Target, a WYL domain-containing protein from Coriobacteriales: MRGLVAEEVECRRPWRFEIEFDEGKAAPHGTTADELYDRVGAFVEPYGNVRVARGTWQVCEGADEFRAQPVALARLVRERWVMQSVRAITYCEDGVEGDYLDVVRRVSPRLICD

Starting nanobody binder, numbered sequentially: EVQLVESGGGLVQPGGSLRLSCAASGRTSSIFLMGWFRQAPGQEREFVALINLFGRSTDYSDSAKGRFTISRDNAKNTVYLQMNSLKPEDTGVYFCAAELLDDESDFYWGQGTQVTVSS

Modelled complex:
Amino acid sequence: MRGLVAEEVECRRPWRFEIEFDEGKAAPHGTTADELYDRVGAFVEPYGNVRVARGTWQVCEGADEFRAQPVALARLVRERWVMQSVRAITYCEDGVEGDYLDVVRRVSPRLICD
Amino acid sequence: EVQLVESGGGLVQPGGSLRLSCAASGRTSSIFLMGWFRQAPGQEREFVALINLFGRSTDYSDSAKGRFTISRDNAKNTVYLQMNSLKPEDTGVYFCAAELLDDESDFYWGQGTQVTVSS
């Protein structure tokens, strides 16, 4: 490897995000975590994602990764029903992994519900 | 609010290169997408390139792939479009665009910079 790429961190996983909901935060709003995961699916799957685990969506084969992941995730966190009950969001995109709630907290703290 | 100012346009011969710049000011910390669209006379504004400012991922139109490169200067809230192998079909006004994470509005737009590719 000649450093042509910043050592492609070798994040071998497809572009994906994981979201975790808190039952204690969901219940006061009349919903369950399972219902919230289904609702996340309905929101992000049209962007070109597939659910690969209870709270995990990754880009579909052949889909536009940029639309499916960074665009969809950024739009998802605008949704109050997400942010009211979310405990954590992590992402892996183009070899980079991170904590998306940290990003939101730094960039747009008014979207954070506590 | 966010203001976007483009520069770097001009007249160039086919096969030539230009480098466009877009400087952002205002609520720049909230910008998650920046990029470029273009508009030729009598046509609709079309997508050219976008960059995700929270990561490093980029997206290109089919016509831009392989010839244009979008990049950012982290220190200056500035995004660049390096355009190589320019063709007459690339002629048009190039607009910088930005989308903020916490603003449900469509893109914010700059005033545009003219690119003319002519022999």
């Amino acid at each position: 490897m000649r450093g042509l790429v910043a050592e492609e961190v070798e994040c071998r996983r497809p572009w994906r995000f994981e979201i975790e909901f808190d039952e204690g935060k969901a219940a006061p709003h009349g919903t369950t975590a399972d219902e919230l995961y289904d609702r996340v699916g309905a929101f992000v799957e049209p962007y070109g994602n597939v659910r690969v685990a209870r709270g995990t969506w990754q880009v579909c084969e052949g889909a536009d990764e940029f639309r499916a992941q960074p665009v969809a995730l950024a739009r998802l966190v605008r949704e109050r029903w997400v942010m009211q009950s979310v405990r954590a969001i992590t992402y892996c995109e183009d070899g980079v992994e991170g904590d998306y709630l940290d990003v939101v907290r730094r960039v747009s703290p008014r979207l954070i519900c506590d | 609010e966010v203001q976007l100012v483009e520069s770097g346009g001009g007249l160039v011969q086919p096969g030539g290169s230009l480098r466009l710049s877009c400087a952002a000011s205002g609520r720049t910390s909230s910008i998650f997408l920046m990029g470029w669209f273009r508009q030729a006379p009598g046509q609709e504004r079309e997508f050219v390139a976008l960059i995700n400012l929270f990561g490093r991922s980029t997206d290109y139109s089919d016509s831009a792939k392989g010839r244009f490169t979008i990049s950012r200067d982290n220190a200056k809230n500035t995004v660049y479009l390096q355009m190589n192998s320019l063709k007459p079909e690339d002629t048009g006004v190039y607009f910088c665009a930005a989308e903020l994470l916490d603003d449900e509005s469509d893109f914010y737009w700059g005033q545009g910079t003219q690119v003319t590719v002519s022999s």

All structures and outcomes below are computed predictions, and none is measured in the laboratory.

## Mutant 1

With L50→T (CDR2) and L101→A (CDR3), predicted binding is greatly diminished. In the parent, here the starting design, binder L50 rests on target F66, and L101 on target A74, V104 and L111. The mutant cannot be placed reliably, plausibly because both smaller side chains offer less hydrophobic surface.

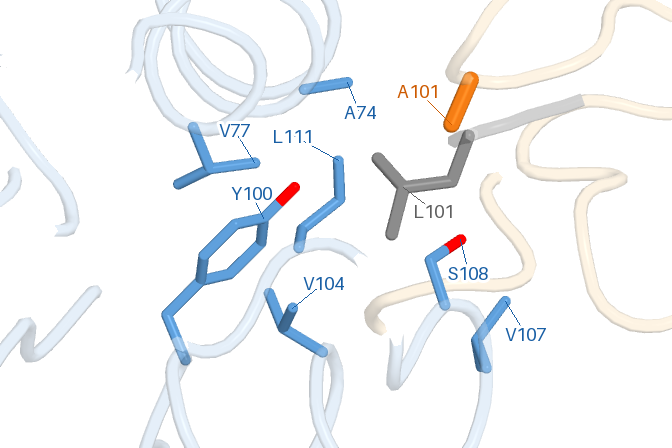
Binder L101→A near target A74, V104 and L111, with the old side chain gray, the new one orange and target residues blue. Throughout, dashed lines are the polar contacts of just the one model drawn; the text goes by what most predictions agree on, which may be fewer bonds.

## Mutant 2

Introducing T58→I (CDR2) and D102→W (CDR3) gives a steep decline in predicted binding. Binder T58 only grazes target F66, whereas D102 hydrogen-bonds to target S108 and forms a salt bridge with target R110. No dependable complex emerges. Loss of the carboxylate is a likely cause, although the substitutions are not separated.

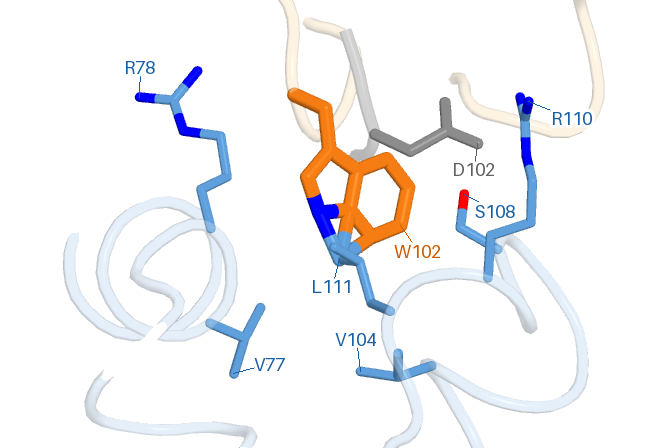
Binder D102→W near target S108, R110 and L111.

## Mutant 3

N52→I (CDR2) with D103→L (CDR3) is expected to leave the nanobody binding far less tightly. Binder N52 lies against target F66 and hydrogen-bonds to target E93, while D103 scarcely reaches target R78. Isoleucine cannot supply that hydrogen bond, but the mutant's position is too uncertain to establish a cause.

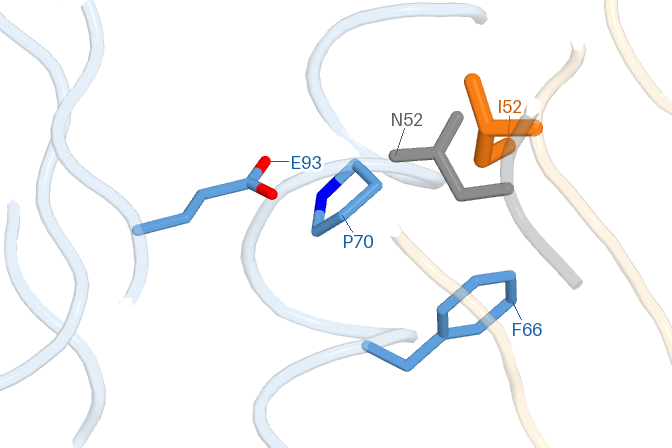
Binder N52→I near target F66, P70 and E93.

## Mutant 4

When F32→I (CDR1) and F54→Y (CDR2) are made, modelled recognition improves, and this mutant becomes the parent. Binder F32 sits against target A74, where I32 makes only glancing contact. F54 contacts target V103 and V107, whereas Y54 contacts target Y91, E93, Y100 and V103 and hydrogen-bonds to E93. Tyrosine may suit this site by pairing an aromatic ring with a donor for the carboxylate. Binder L101 also gains target V77, while S57 loses target F66.

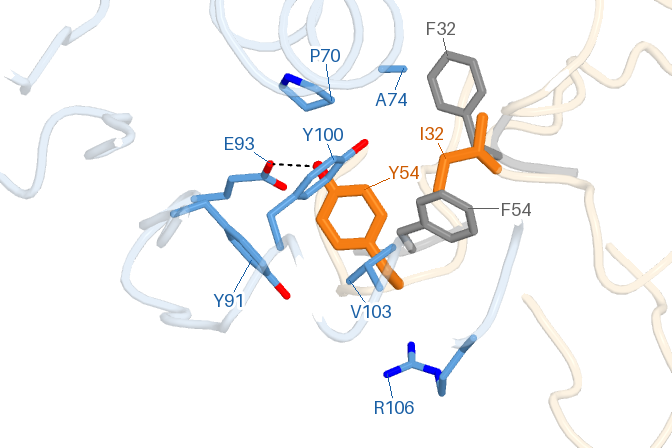
Binder F54→Y and F32→I near target A74, Y91, E93 and Y100.

## Mutant 5

Predicted affinity for the I32→T (CDR1), L101→I (CDR3) mutant falls sharply. Binder I32 contacts the target only lightly, but L101 nestles among target A74, V77, V104, V107, S108 and L111. No reliable binding geometry results. A β-branched side chain may fit this pocket poorly, and the polarity of T32 may also contribute.

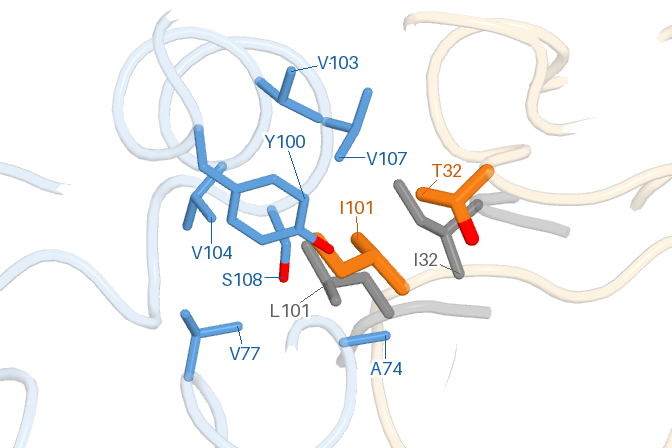
Binder L101→I and I32→T near target A74, V77, V104 and V107.

## Mutant 6

For D59→N (CDR2) with L100→W (CDR3), computed affinity declines from the parent. Binder N59 replaces a like-charge approach to target D64 with a hydrogen bond, and W100 keeps the backbone hydrogen bond to target R78. These contacts do not explain the decline, although binder D102 does lose its hydrogen bond to target S108.

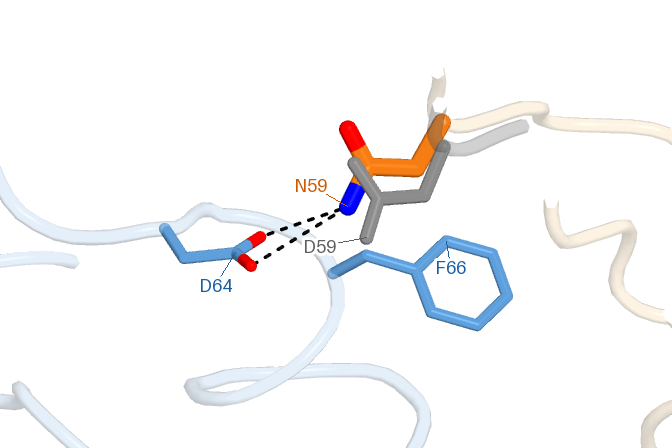
Binder D59→N near target D64 and F66.

## Mutant 7

With L33→M (CDR1) and N52→T (CDR2), predicted binding is enhanced, and both substitutions are carried forward. Binder M33 retains target F66 and V71 and adds P70. T52 gives up the hydrogen bond to target E93 but keeps F66 and also reaches P70. Binder S57 regains target F66, and R56 gains a hydrogen bond to the backbone of target D94. Fuller coverage of the nonpolar patch may outweigh the lost bond.

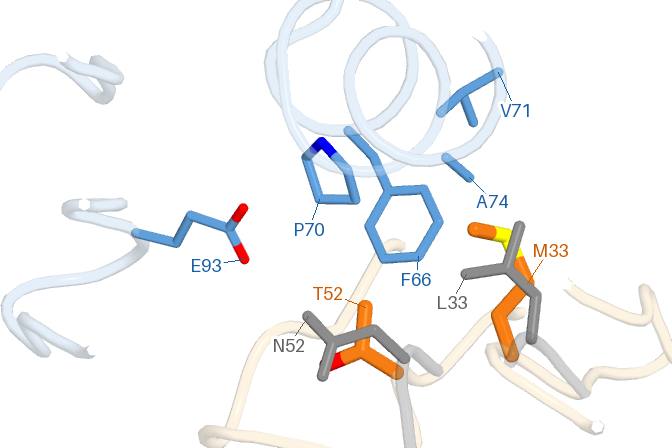
Binder L33→M and N52→T near target F66, P70, V71 and E93.

## Mutant 8

Introducing M33→L (CDR1) and D106→E (CDR3) gives a decline in predicted binding. Binder E106 forms a salt bridge with target R75 that D106 lacks. However, L33 keeps only target F66, losing P70 and V71, and binder R56 and S57 also shed contacts. The new charge pair apparently does not compensate.

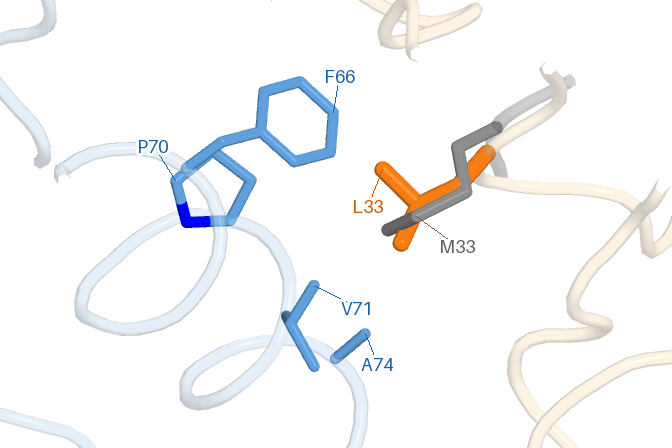
Binder M33→L near target F66, P70 and V71.

## Mutant 9

D59→T (CDR2) with S105→P (CDR3) is expected to leave the nanobody binding more tightly, making this the new parent. Binder T59 stays against target F66 without placing a negative charge beside target D64. S105 has no stable partner, whereas P105 lies against target R75 and R78 and may stiffen the loop. Either change could account for the gain, which comes despite losses that include the salt bridge from binder E99 to target R75.

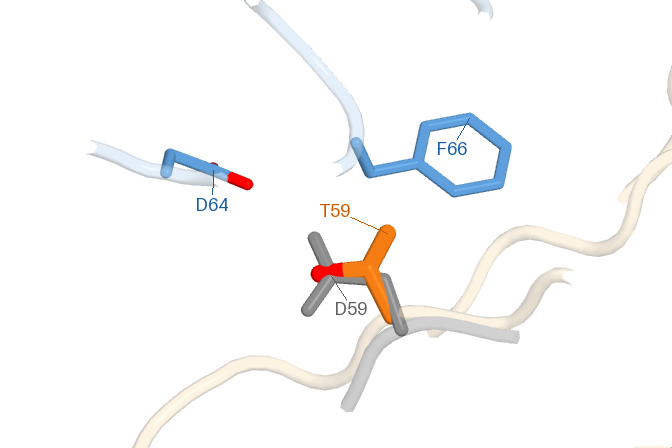
Binder D59→T near target D64 and F66.

## Mutant 10

When Y54→D and T58→N (both CDR2) are made, modelled recognition deteriorates severely. Binder D54 only brushes target Y91 and R106, forfeiting the tyrosine's packing and its hydrogen bond to target E93. Position 58 stays peripheral, so exchanging the ring for an acid near E93 is the likelier cause.

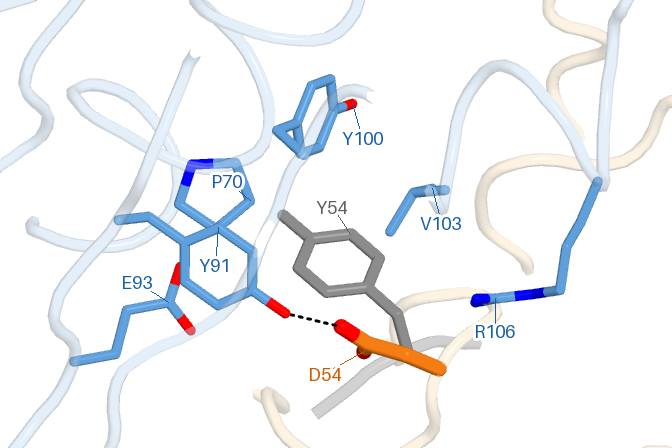
Binder Y54→D near target Y91, E93, Y100 and R106.

## Mutant 11

Predicted affinity for the I32→V (CDR1), D103→I (CDR3) mutant drops steeply. Binder V32 keeps target V107. D103 makes a backbone hydrogen bond to target R78, but I103 lies against target R110 and L111 instead, and binder D102 loses its hydrogen bonds to target S108 and R110. The hydrophobic side chain may draw CDR3 into a poorer arrangement.

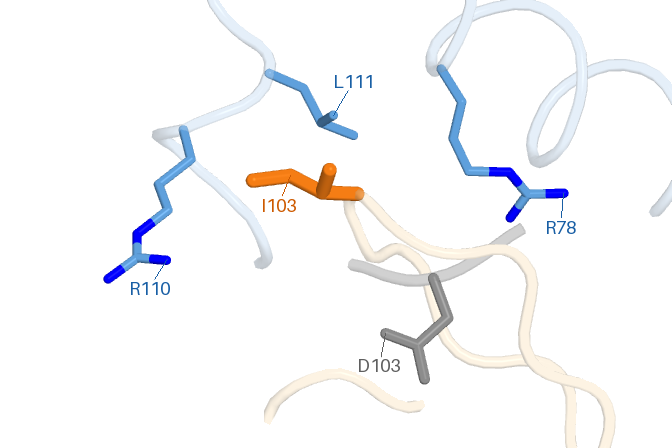
Binder D103→I near target R78, R110 and L111, with the parent laid onto the new pose.

## Mutant 12

For S29→L (CDR1) with Y54→L (CDR2), computed affinity falls far below the parent's. Binder position 29 remains marginal, while L54 keeps only target V103, losing Y91, E93 and Y100. Together with Y54→D, this suggests that neither an aliphatic nor a small acidic side chain replaces the phenol.

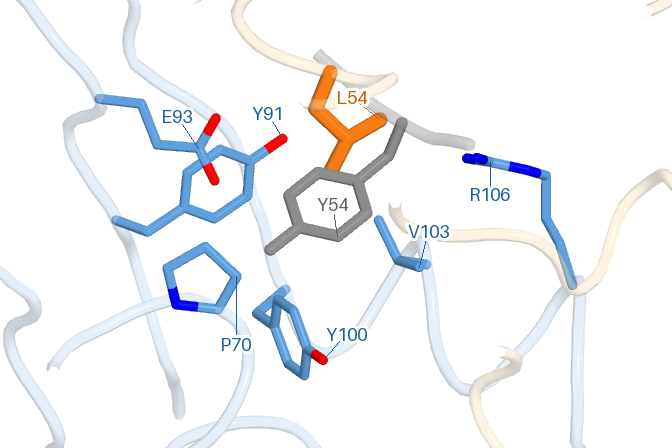
Binder Y54→L near target Y91, E93, Y100 and V103.

## Mutant 13

With L101→F and D102→Q (both CDR3), predicted binding is greatly diminished. Binder F101 keeps the leucine's partners and adds target Y100 and V103, but Q102 loses the bonds to target S108 and R110. As with D102→W, the missing aspartate may be responsible, although crowding by phenylalanine cannot be excluded.

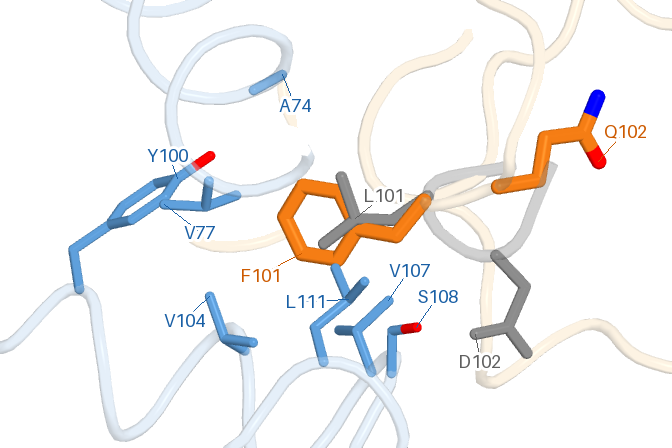
Binder L101→F and D102→Q near target Y100, V104, S108 and L111.

## Mutant 14

Introducing S57→G (CDR2) and P105→K (CDR3) gives a large decline in predicted binding. Binder G57 loses the hydrogen bond to target E93 and most contact with target W15 and F66. K105 merely skims target R78, giving up the proline's packing, and its charge is probably unwelcome near target R75 and R78.

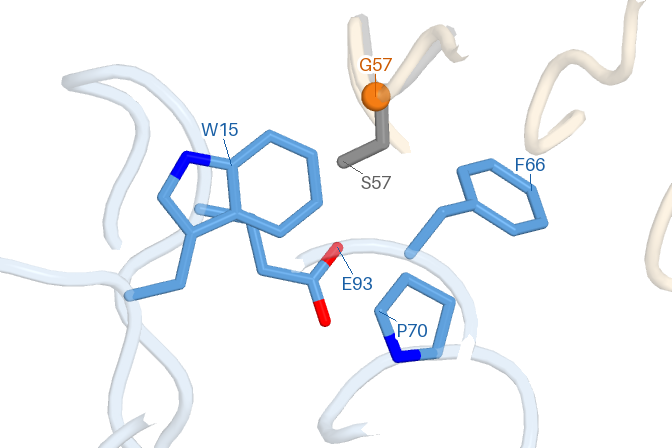
Binder S57→G near target W15, F66 and E93.

## Mutant 15

M33→V (CDR1) with P105→S (CDR3) is expected to leave the nanobody binding much less tightly. The shorter binder V33 reaches target F66 but not V71, and S105 loses target R75 and R78. Reduced packing at either site could explain the result.

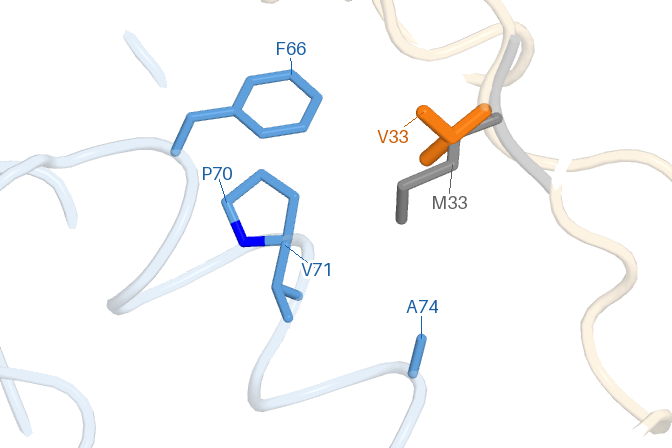
Binder M33→V near target F66, P70 and V71.

## Mutant 16

When R56→Y (CDR2) and E104→S (CDR3) are made, modelled recognition deteriorates greatly. Binder R56 contacts target V96 and hydrogen-bonds to the backbone of target D94, whereas Y56 finds no lasting partner. Binder position 104 remains marginal. Target F66 also trades binder M33, T52 and S57 for framework F37 and F47, suggesting that the nanobody shifts.

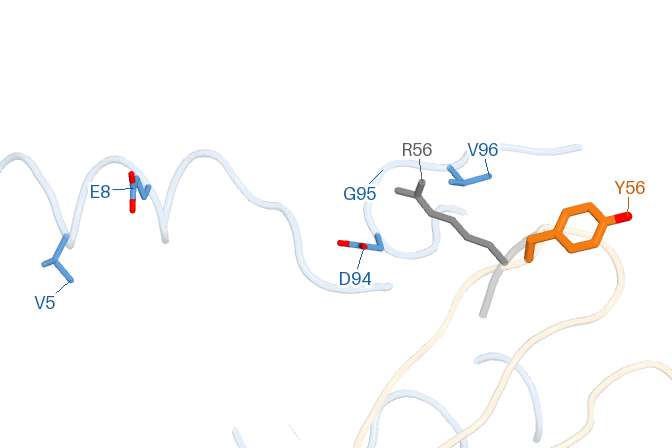
Binder R56→Y near target D94, G95 and V96.

## Mutant 17

Predicted affinity for the S30→V (CDR1), T59→I (CDR2) mutant goes down sharply. Binder position 30 still only grazes target V107, while I59 keeps target F66 and adds W15. Yet F66 again loses binder M33, T52 and S57 and meets framework F37. The bulkier isoleucine may displace it from its seat.

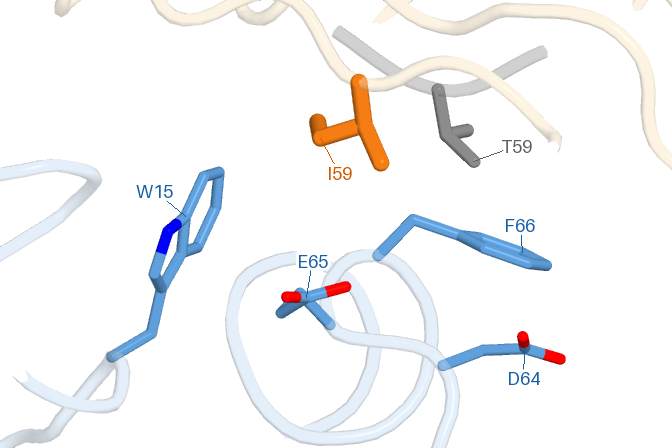
Binder T59→I near target W15, D64 and F66.

## Final design and target preferences

Mutant 9 is the best overall, with a confidently modelled interface and predicted binding far better than the starting design's. It carries F32→I, L33→M, N52→T, F54→Y, D59→T and S105→P.

Final sequence: EVQLVESGGGLVQPGGSLRLSCAASGRTSSIIMMGWFRQAPGQEREFVALITLYGRSTTYSDSAKGRFTISRDNAKNTVYLQMNSLKPEDTGVYFCAAELLDDEPDFYWGQGTQVTVSS

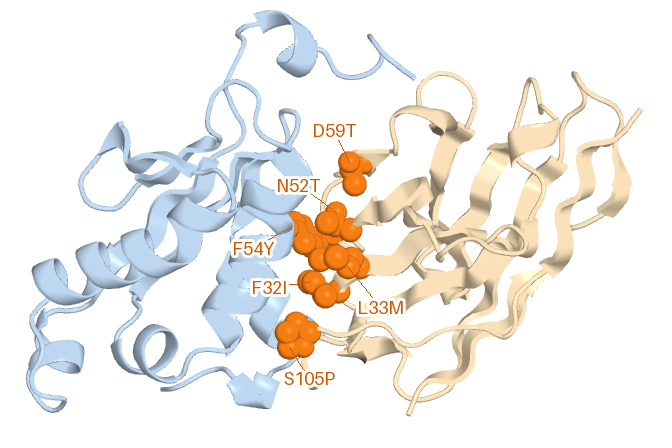
The final complex, with the target pale blue, the binder pale orange and side chains that differ from the start as orange spheres.

Because the substitutions come in pairs, preferences at single positions are inferences. The predictions favor close coverage of two nonpolar sites. Target F66, P70 and V71 take a long, flexible methionine at binder position 33, alongside L50 and small, neutral threonines at 52 and 59. The helical pocket around target A74, V77, V104 and L111 takes leucine at binder position 101, with I32 against target V107.

Around these sites, the predictions favor binder Y54 and S57 as hydrogen-bond donors to target E93, and R56 for the backbone of target D94. Acidic binder E99 and D102 complement target R78 and R110, and proline at 105 fits against target R75 and R78.

They disfavor mutants that replace binder Y54, L101 or D102, shorten M33, remove P105, or put aliphatic side chains at 59 or 103. New contacts are not sufficient in themselves: predicted binding can fall when they come at the expense of the packing around target F66 or the bonds to target S108 and R110.